# Shaping a nanobody against an Hpt domain

The target, from an Hpt domain-containing protein: MRNEQNSKIIDYSSALERVGGDESFLKELIDLYIEDFGEKFVQLQKAVEQENLDQVKEIGHSLKGSSGNLSLPSLQEASYQMEMAGKEKNIEKAKKALTLLDQEFRQLNEFLLKNN

The starting nanobody: QVQLQESGGGLVQAGGSLRLSCAASGRTSSLFEMGWFRQAPGKEREFVAAVYLKVGFPYNADSVKGRFTISRDNAKNTVSLQMNSLKPEDTAVYYCAARPRGLSYFGGFDYWGQGTQVTVSS

Structure prediction before any mutation:
Amino acid sequence: MRNEQNSKIIDYSSALERVGGDESFLKELIDLYIEDFGEKFVQLQKAVEQENLDQVKEIGHSLKGSSGNLSLPSLQEASYQMEMAGKEKNIEKAKKALTLLDQEFRQLNEFLLKNN
Amino acid sequence: QVQLQESGGGLVQAGGSLRLSCAASGRTSSLFEMGWFRQAPGKEREFVAAVYLKVGFPYNADSVKGRFTISRDNAKNTVSLQMNSLKPEDTAVYYCAARPRGLSYFGGFDYWGQGTQVTVSS
Repeated sequence: MRNEQNSKIIDYSSALERVGGDESFLKELIDLYIEDFGEKFVQLQKAVEQENLDQVKEIGHSLKGSSGNLSLPSLQEASYQMEMAGKEKNIEKAKKALTLLDQEFRQLNEFLLKNN
Repeated sequence: QVQLQESGGGLVQAGGSLRLSCAASGRTSSLFEMGWFRQAPGKEREFVAAVYLKVGFPYNADSVKGRFTISRDNAKNTVSLQMNSLKPEDTAVYYCAARPRGLSYFGGFDYWGQGTQVTVSS
């Protein structure tokens, strides 16, 4: 995988800088993010199914913040699209954002497996 | 320390199915993720599928997407790999693997089973 694609998944140097170079702590934060994402993704699936666009906005906003804090640009952008879908009361945009979030999270997992 | 024991391997014809199982014992409460890797003769070990144990979020290698499904049973500390539409290319030793939260290096699993042979005949 090219370095350009990897930096869109995670800006690793920025993420490591944010934790003062403590790679062990960064790995712990990434694991916490993974757990939080999994729980919120289930909540988003339910919110989209129920057309609860206020919840779509709130969860999208939360994931945008946590993705940004770990320098995850693609997940941050996908989360922003979900937040905007909720703000705009646009259920079709929310369905597309849900697919994008799933795709970008799987790419993060693949990146983490390759970078021993 | 964690011990992993695979079961369910064997010989099957192309197009057939197998279900692998992996039981974890020992200090299993620390485990964050479990998965399956495979190694064919003369090839490097490759990722097959994994699941985050608490949330149940699974993911697969592209080569097995749509054919293999990983699932977990936290009450029994087991993960299973349902393998459908098997091809001769799936012939390999399949290893169960597990990792704790925050203590492993990126992309690494700390605990490994002994492996179980899967052979898919044409």

Residues are numbered sequentially along each chain, not by an antibody scheme. All structures and binding outcomes here are computed predictions, not measurements.

The site is a mostly helical face of the target. On one side, the target's acidic D31 forms a salt bridge with binder R99, and its E35 pairs with binder K54 and R101. Along the rest of the face, aromatic residues in the nanobody's CDR2 loop (Y52, F57 and Y59) cover target I34, F41, F105, N109 and L113. From CDR3, binder F106 reaches target Y12, K27, I30 and L112.

Each design adds substitutions to the parent, meaning the best design so far, and is compared with it.

## 1. F106P/G108S

Predicted affinity after F106P/G108S stands about level with the parent's, and the parent stays. Proline keeps the phenylalanine's contacts with target K27, I30 and L112 but loses Y12. Serine settles against target N116, which glycine only grazes, while binder Y59 loses target L113. These small changes may cancel out.

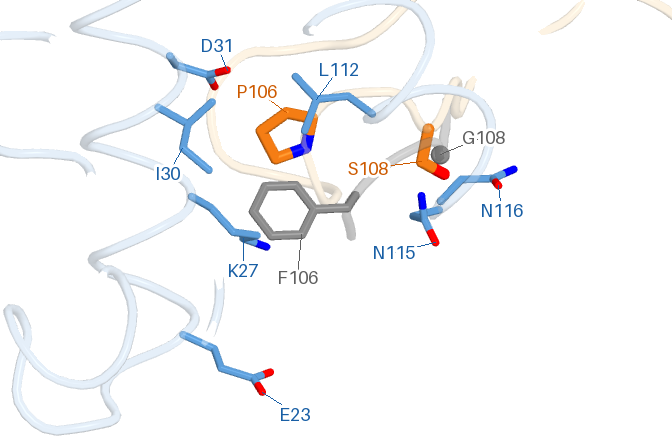
F106P/G108S, with old side chains in gray, new ones in orange, and target residues including K27, I30, L112 and N116 in blue. The close-ups each come from a single predicted structure, whose polar contacts are dashed; some don't hold up in repeat predictions, and the text doesn't count them.

## 2. Y59F/P100L/G108P

The Y59F/P100L/G108P variant is predicted to bind less avidly than the parent. Without its hydroxyl, binder residue 59 keeps target N109 but trades L113 for F105 and R106. In CDR3, position 100 makes no lasting contact either way, and P108 only brushes the target's C-terminus. Binder F37 and F106 gain contacts, so the contacts offer no simple explanation for the decline.

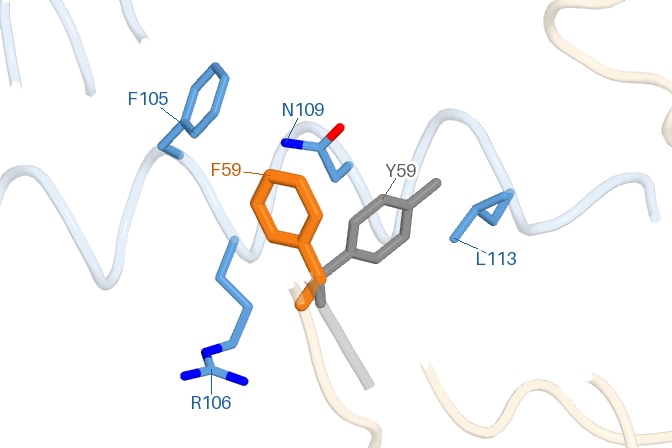
Y59F beside target F105, R106, N109 and L113.

## 3. F57Y

With F57Y, the nanobody is modelled as binding more tightly. The CDR2 ring still lies against target F41 and F105, gives up its packing with R106, and now hydrogen-bonds to D102. Tyrosine probably suits this spot because it offers a ring to the aromatic patch and a hydroxyl to the acid at its edge. This design becomes the parent.

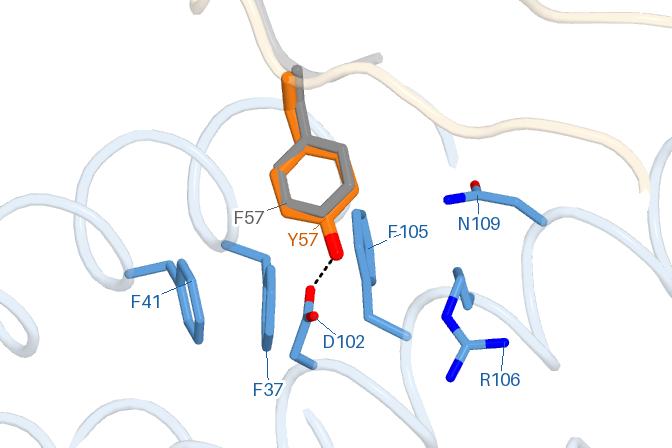
F57Y among target F41, D102, F105 and R106.

## 4. F32Y/Y59F/G108S

Modelling F32Y/Y59F/G108S suggests poorer binding. In CDR1, F32 rests on target D31, I34 and E35, whereas tyrosine keeps only D31, adding a hydrogen bond to its backbone. Binder positions 59 and 108 keep their partners. Losing nonpolar contact with target I34 is a plausible cost, though the three substitutions cannot be separated.

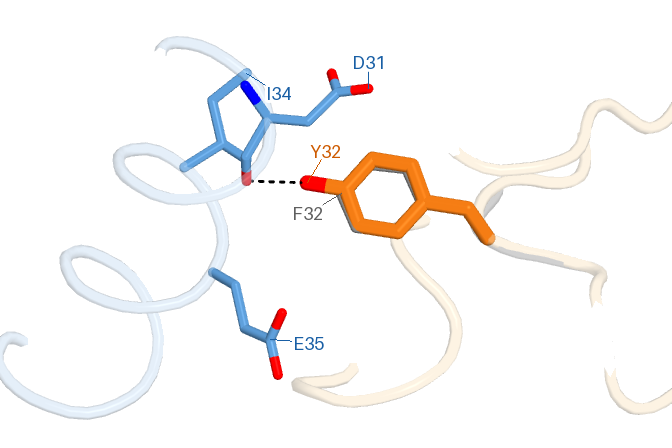
F32Y next to target D31, I34 and E35.

## 5. Y59Q

Computed affinity after Y59Q falls below the parent's. The CDR2 tyrosine spans target N109 and L113. Glutamine hydrogen-bonds to the asparagine but no longer reaches the leucine, which suggests that a polar bond cannot replace the ring's broad surface.

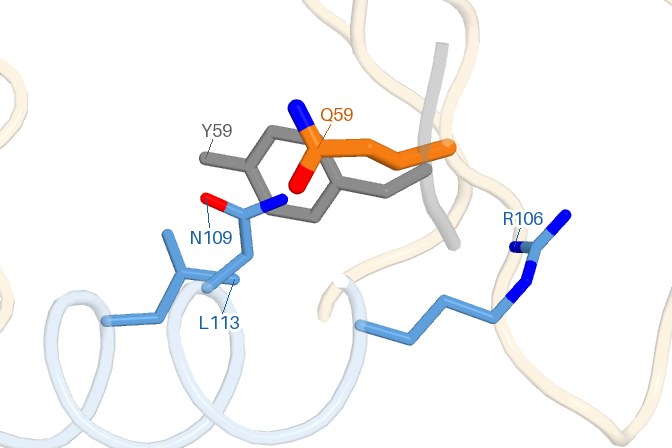
Y59Q with target R106, N109 and L113.

## 6. Y105E/F106I/G108K

The Y105E/F106I/G108K variant is expected to bind more avidly, and it becomes the parent. In the outgoing parent, all three CDR3 positions only skim the target. Now I106 nestles against target K27, I30 and L112, while E105 and K108 remain peripheral.

Target N116 also gains packing from binder F37 and hydrogen bonds from the backbones of binder G107 and F109. The whole loop seems better seated, though no single substitution can take the credit.

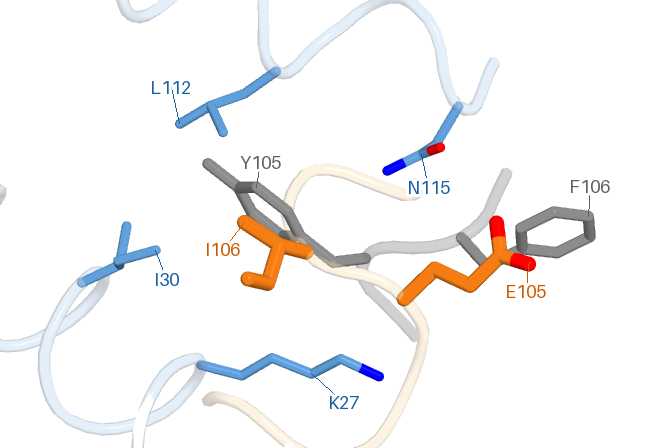
F106I and Y105E near target K27, I30, L112 and N115, with the old binder overlaid on the new pose.

## 7. I106Y

With I106Y, predicted binding is far looser. Tyrosine retains target K27, I30 and L112, adds D31, and hydrogen-bonds to the K27 backbone. However, binder F109 loses its backbone bond to target N116. The longer side chain may be pushing the rest of CDR3 out of place despite its own extra contacts.

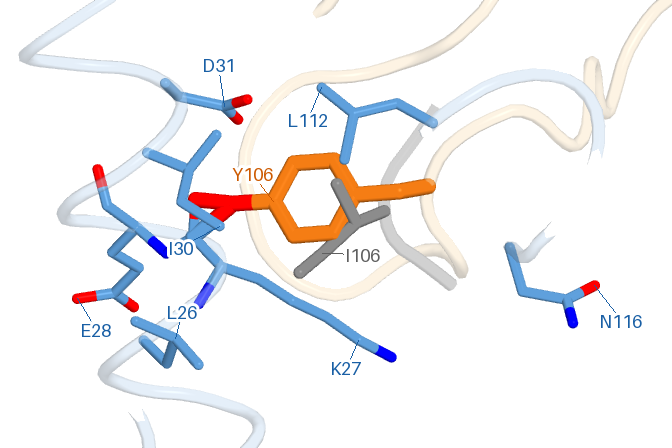
I106Y among target K27, I30, D31 and L112.

## 8. V55K/Y59T

Modelling V55K/Y59T suggests much poorer binding. The variant has no reliable placement on the target, so only the parent's contacts offer clues. There, CDR2 residue V55 sits against target G38 and E39, and Y59 covers target N109 and L113. Lysine may be too long for the first spot, or threonine too short for the second.

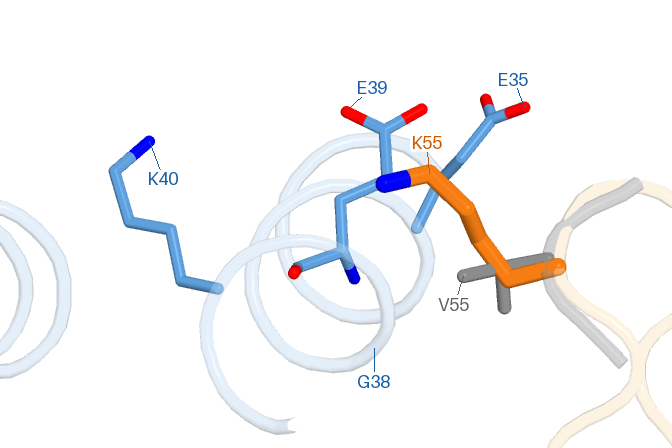
V55K overlaid on the parent's pose, near target E35, G38 and E39.

## 9. Y59Q

Predicted affinity after Y59Q, now made on the current parent, stands far below that parent's. Glutamine again keeps target N109 and loses L113. Binder F37 and F109 also lose their packing and backbone bond, respectively, to target N116, hinting that the tyrosine helps support the neighboring interface.

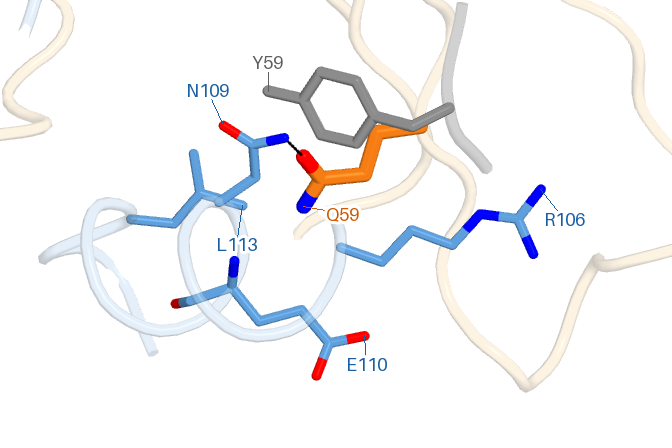
Y59Q beside target R106, N109, E110 and L113.

## 10. P58F/E105D/F109I

The P58F/E105D/F109I variant is expected to bind far less avidly. In CDR2, phenylalanine loses proline's faint contact with target R106. In CDR3, D105 gains a salt bridge to target K27, and I109 keeps target L113 and the backbone bond to N116. These seemingly favorable contacts do not explain the drop, although removing proline could loosen CDR2.

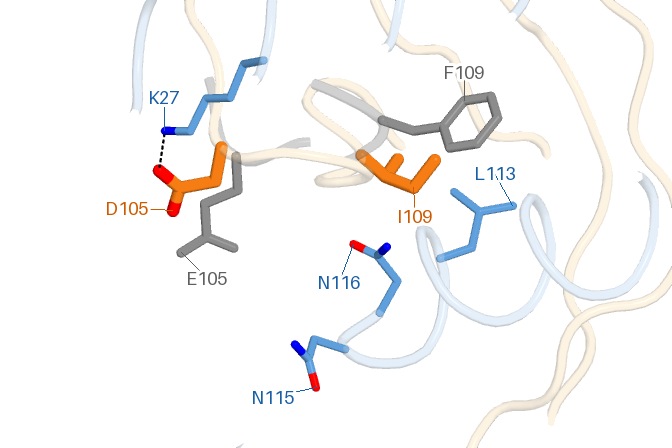
F109I and E105D with target K27, L113, N115 and N116.

## 11. Y57I/K108G

With Y57I/K108G, the nanobody is predicted to bind far more loosely, and its position becomes uncertain. Isoleucine has neither the ring that meets target F41 and F105 nor the hydroxyl that bonds to D102. That seems the likelier cause, since binder K108 only grazes target N116, but glycine could also make CDR3 more flexible.

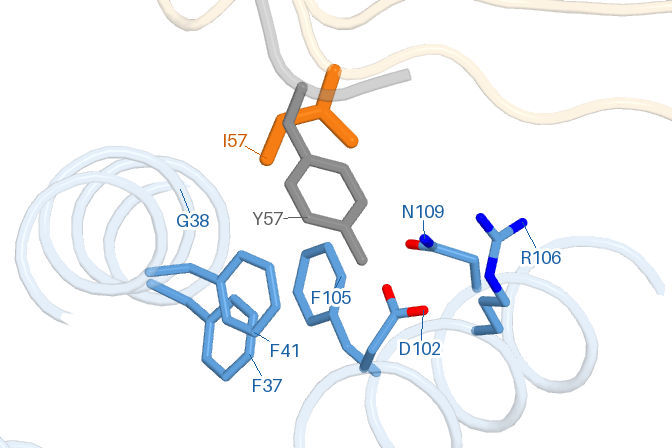
Y57I among target G38, F41, D102 and F105.

## 12. F109Q

The prediction for F109Q points to much poorer binding. Phenylalanine lies on target L113 and bonds through its backbone to N116, while glutamine finds no stable partner. Elsewhere in CDR3, I106 leaves target K27 and I30, and E105 moves against target L112 and L113. A hydrophobic residue at binder position 109 appears to anchor the loop.

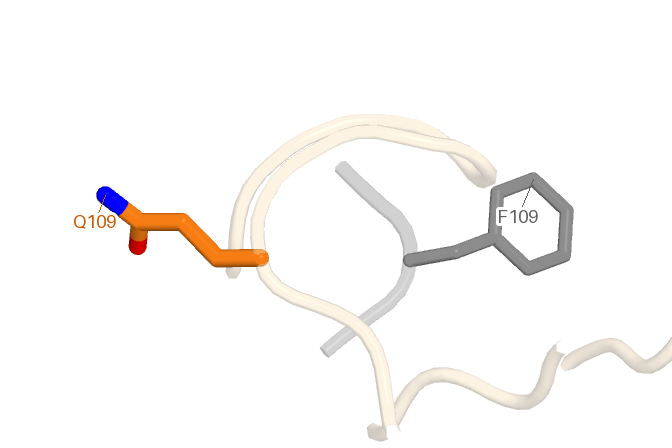
F109Q, with the old binder overlaid on the new pose and no target residue near enough to draw.

## 13. V55D/F109N

Computed affinity after V55D/F109N lies far below the parent's, and no dependable binding arrangement emerges. Aspartate would put a negative charge where valine touches target G38 and the acidic E39. Asparagine removes the ring that covers target L113. Repulsion, lost hydrophobic contact or both could be responsible.

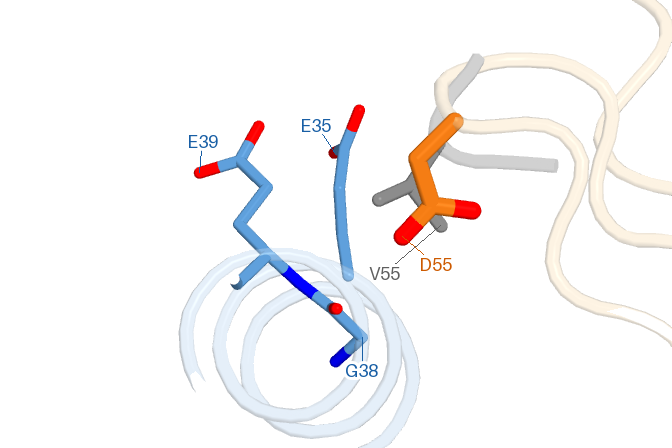
V55D overlaid on the parent's pose, beside target E35, G38 and E39.

## 14. Y52N

The Y52N variant is predicted to bind less avidly. This CDR2 tyrosine contacts target I34, F105 and N109, hydrogen-bonding to the last. Asparagine merely brushes target I34 and E35. It can form hydrogen bonds too, but apparently lacks the reach to fill this space.

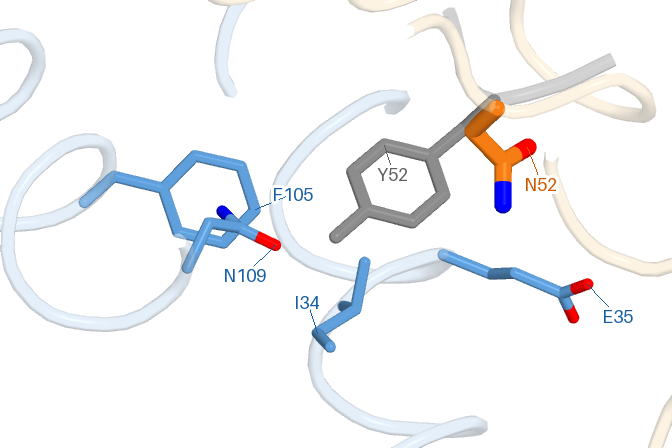
Y52N with target I34, E35, F105 and N109.

## 15. Y57W/S104V/K108G

With Y57W/S104V/K108G, modelled binding is far looser, and the nanobody cannot be placed with confidence. Tryptophan is bulkier than tyrosine and lacks the hydroxyl for target D102, so aromatic character alone may not suffice. In the parent, S104 and K108 only skim target K27 and N116, but replacing them could still reshape CDR3.

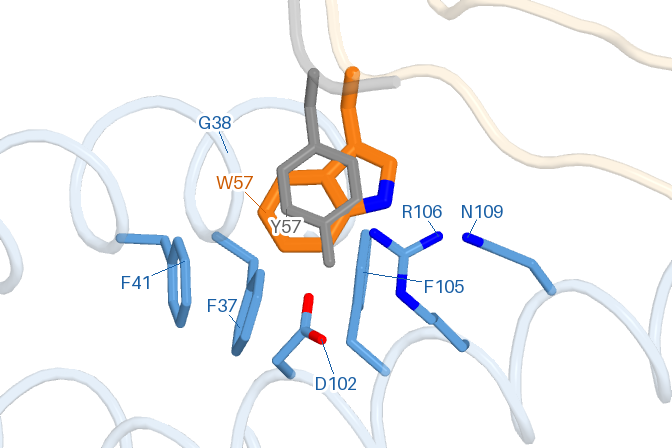
Y57W among target G38, F41, D102 and F105.

## 16. S104G/F109M

Modelling S104G/F109M suggests better binding, and this design becomes the parent. Methionine preserves the contact with target L113 and the backbone bond to N116, and now packs against N116 as well. Glycine, like serine, only grazes target K27.

Elsewhere, binder Y57 adds a bond to the backbone of target D102 and binder Y59 reaches target E110, while binder I106 loses target L112. A pliable hydrophobic side chain, a freer backbone or both may let the interface settle.

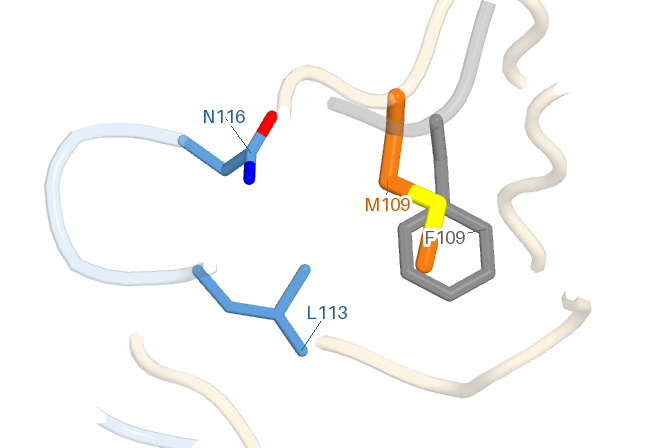
F109M beside target L113 and N116.

## 17. R101M/I106V

Predicted affinity after R101M/I106V stands below the parent's. In CDR3, methionine exchanges arginine's salt bridge to target E35 for packing against D31 and L32. Isoleucine touches target Y12, L26, K27 and I30, but the smaller valine holds only K27. Either loss could account for the decline.

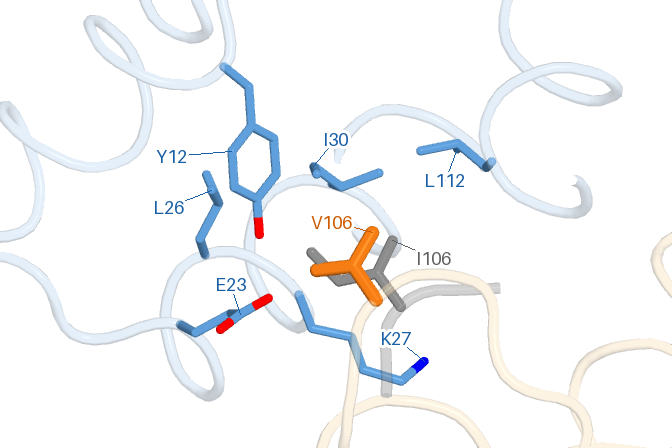
I106V near target Y12, L26, K27 and I30.

## The best design

Design 16 is the best overall and is predicted to bind far better than the starting nanobody. It carries F57Y/S104G/Y105E/F106I/G108K/F109M.

Its sequence: QVQLQESGGGLVQAGGSLRLSCAASGRTSSLFEMGWFRQAPGKEREFVAAVYLKVGYPYNADSVKGRFTISRDNAKNTVSLQMNSLKPEDTAVYYCAARPRGLGEIGKMDYWGQGTQVTVSS

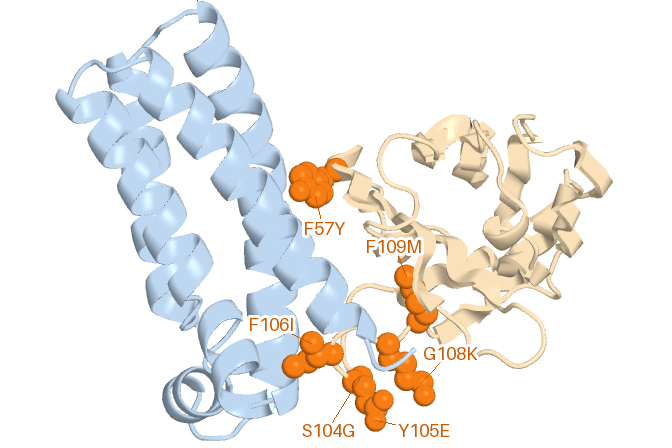
The final complex, with the target in pale blue, the binder in pale orange, and side chains that differ from the start as orange spheres.

## What this target wants

In CDR2, the predictions favor three tyrosines. Binder Y57 covers target F41 and F105 while bonding to D102, and it is the only gain traced to a single substitution. Binder Y52 spans target I34 and N109, and binder Y59 reaches target L113. Replacing either of those two with a smaller amide weakens predicted binding.

In CDR3, they favor hydrophobic side chains of a suitable shape: isoleucine at 106 against target K27 and I30, and methionine or phenylalanine at 109 against target L113, with the loop's backbone bonded to target N116. Tyrosine at 106 and glutamine at 109 each carry a large predicted penalty.

The best model also keeps binder K54, R99 and R101 opposite the target's acidic D31 and E35, along with binder F32, V55 and P58. Charged residues at binder position 55, and isoleucine or tryptophan at 57, look worth avoiding, though that evidence comes from combined substitutions. Overall, the predictions favor adding a hydrogen bond where the surrounding hydrophobic packing and loop contacts largely survive, and disfavor trading them away to get one.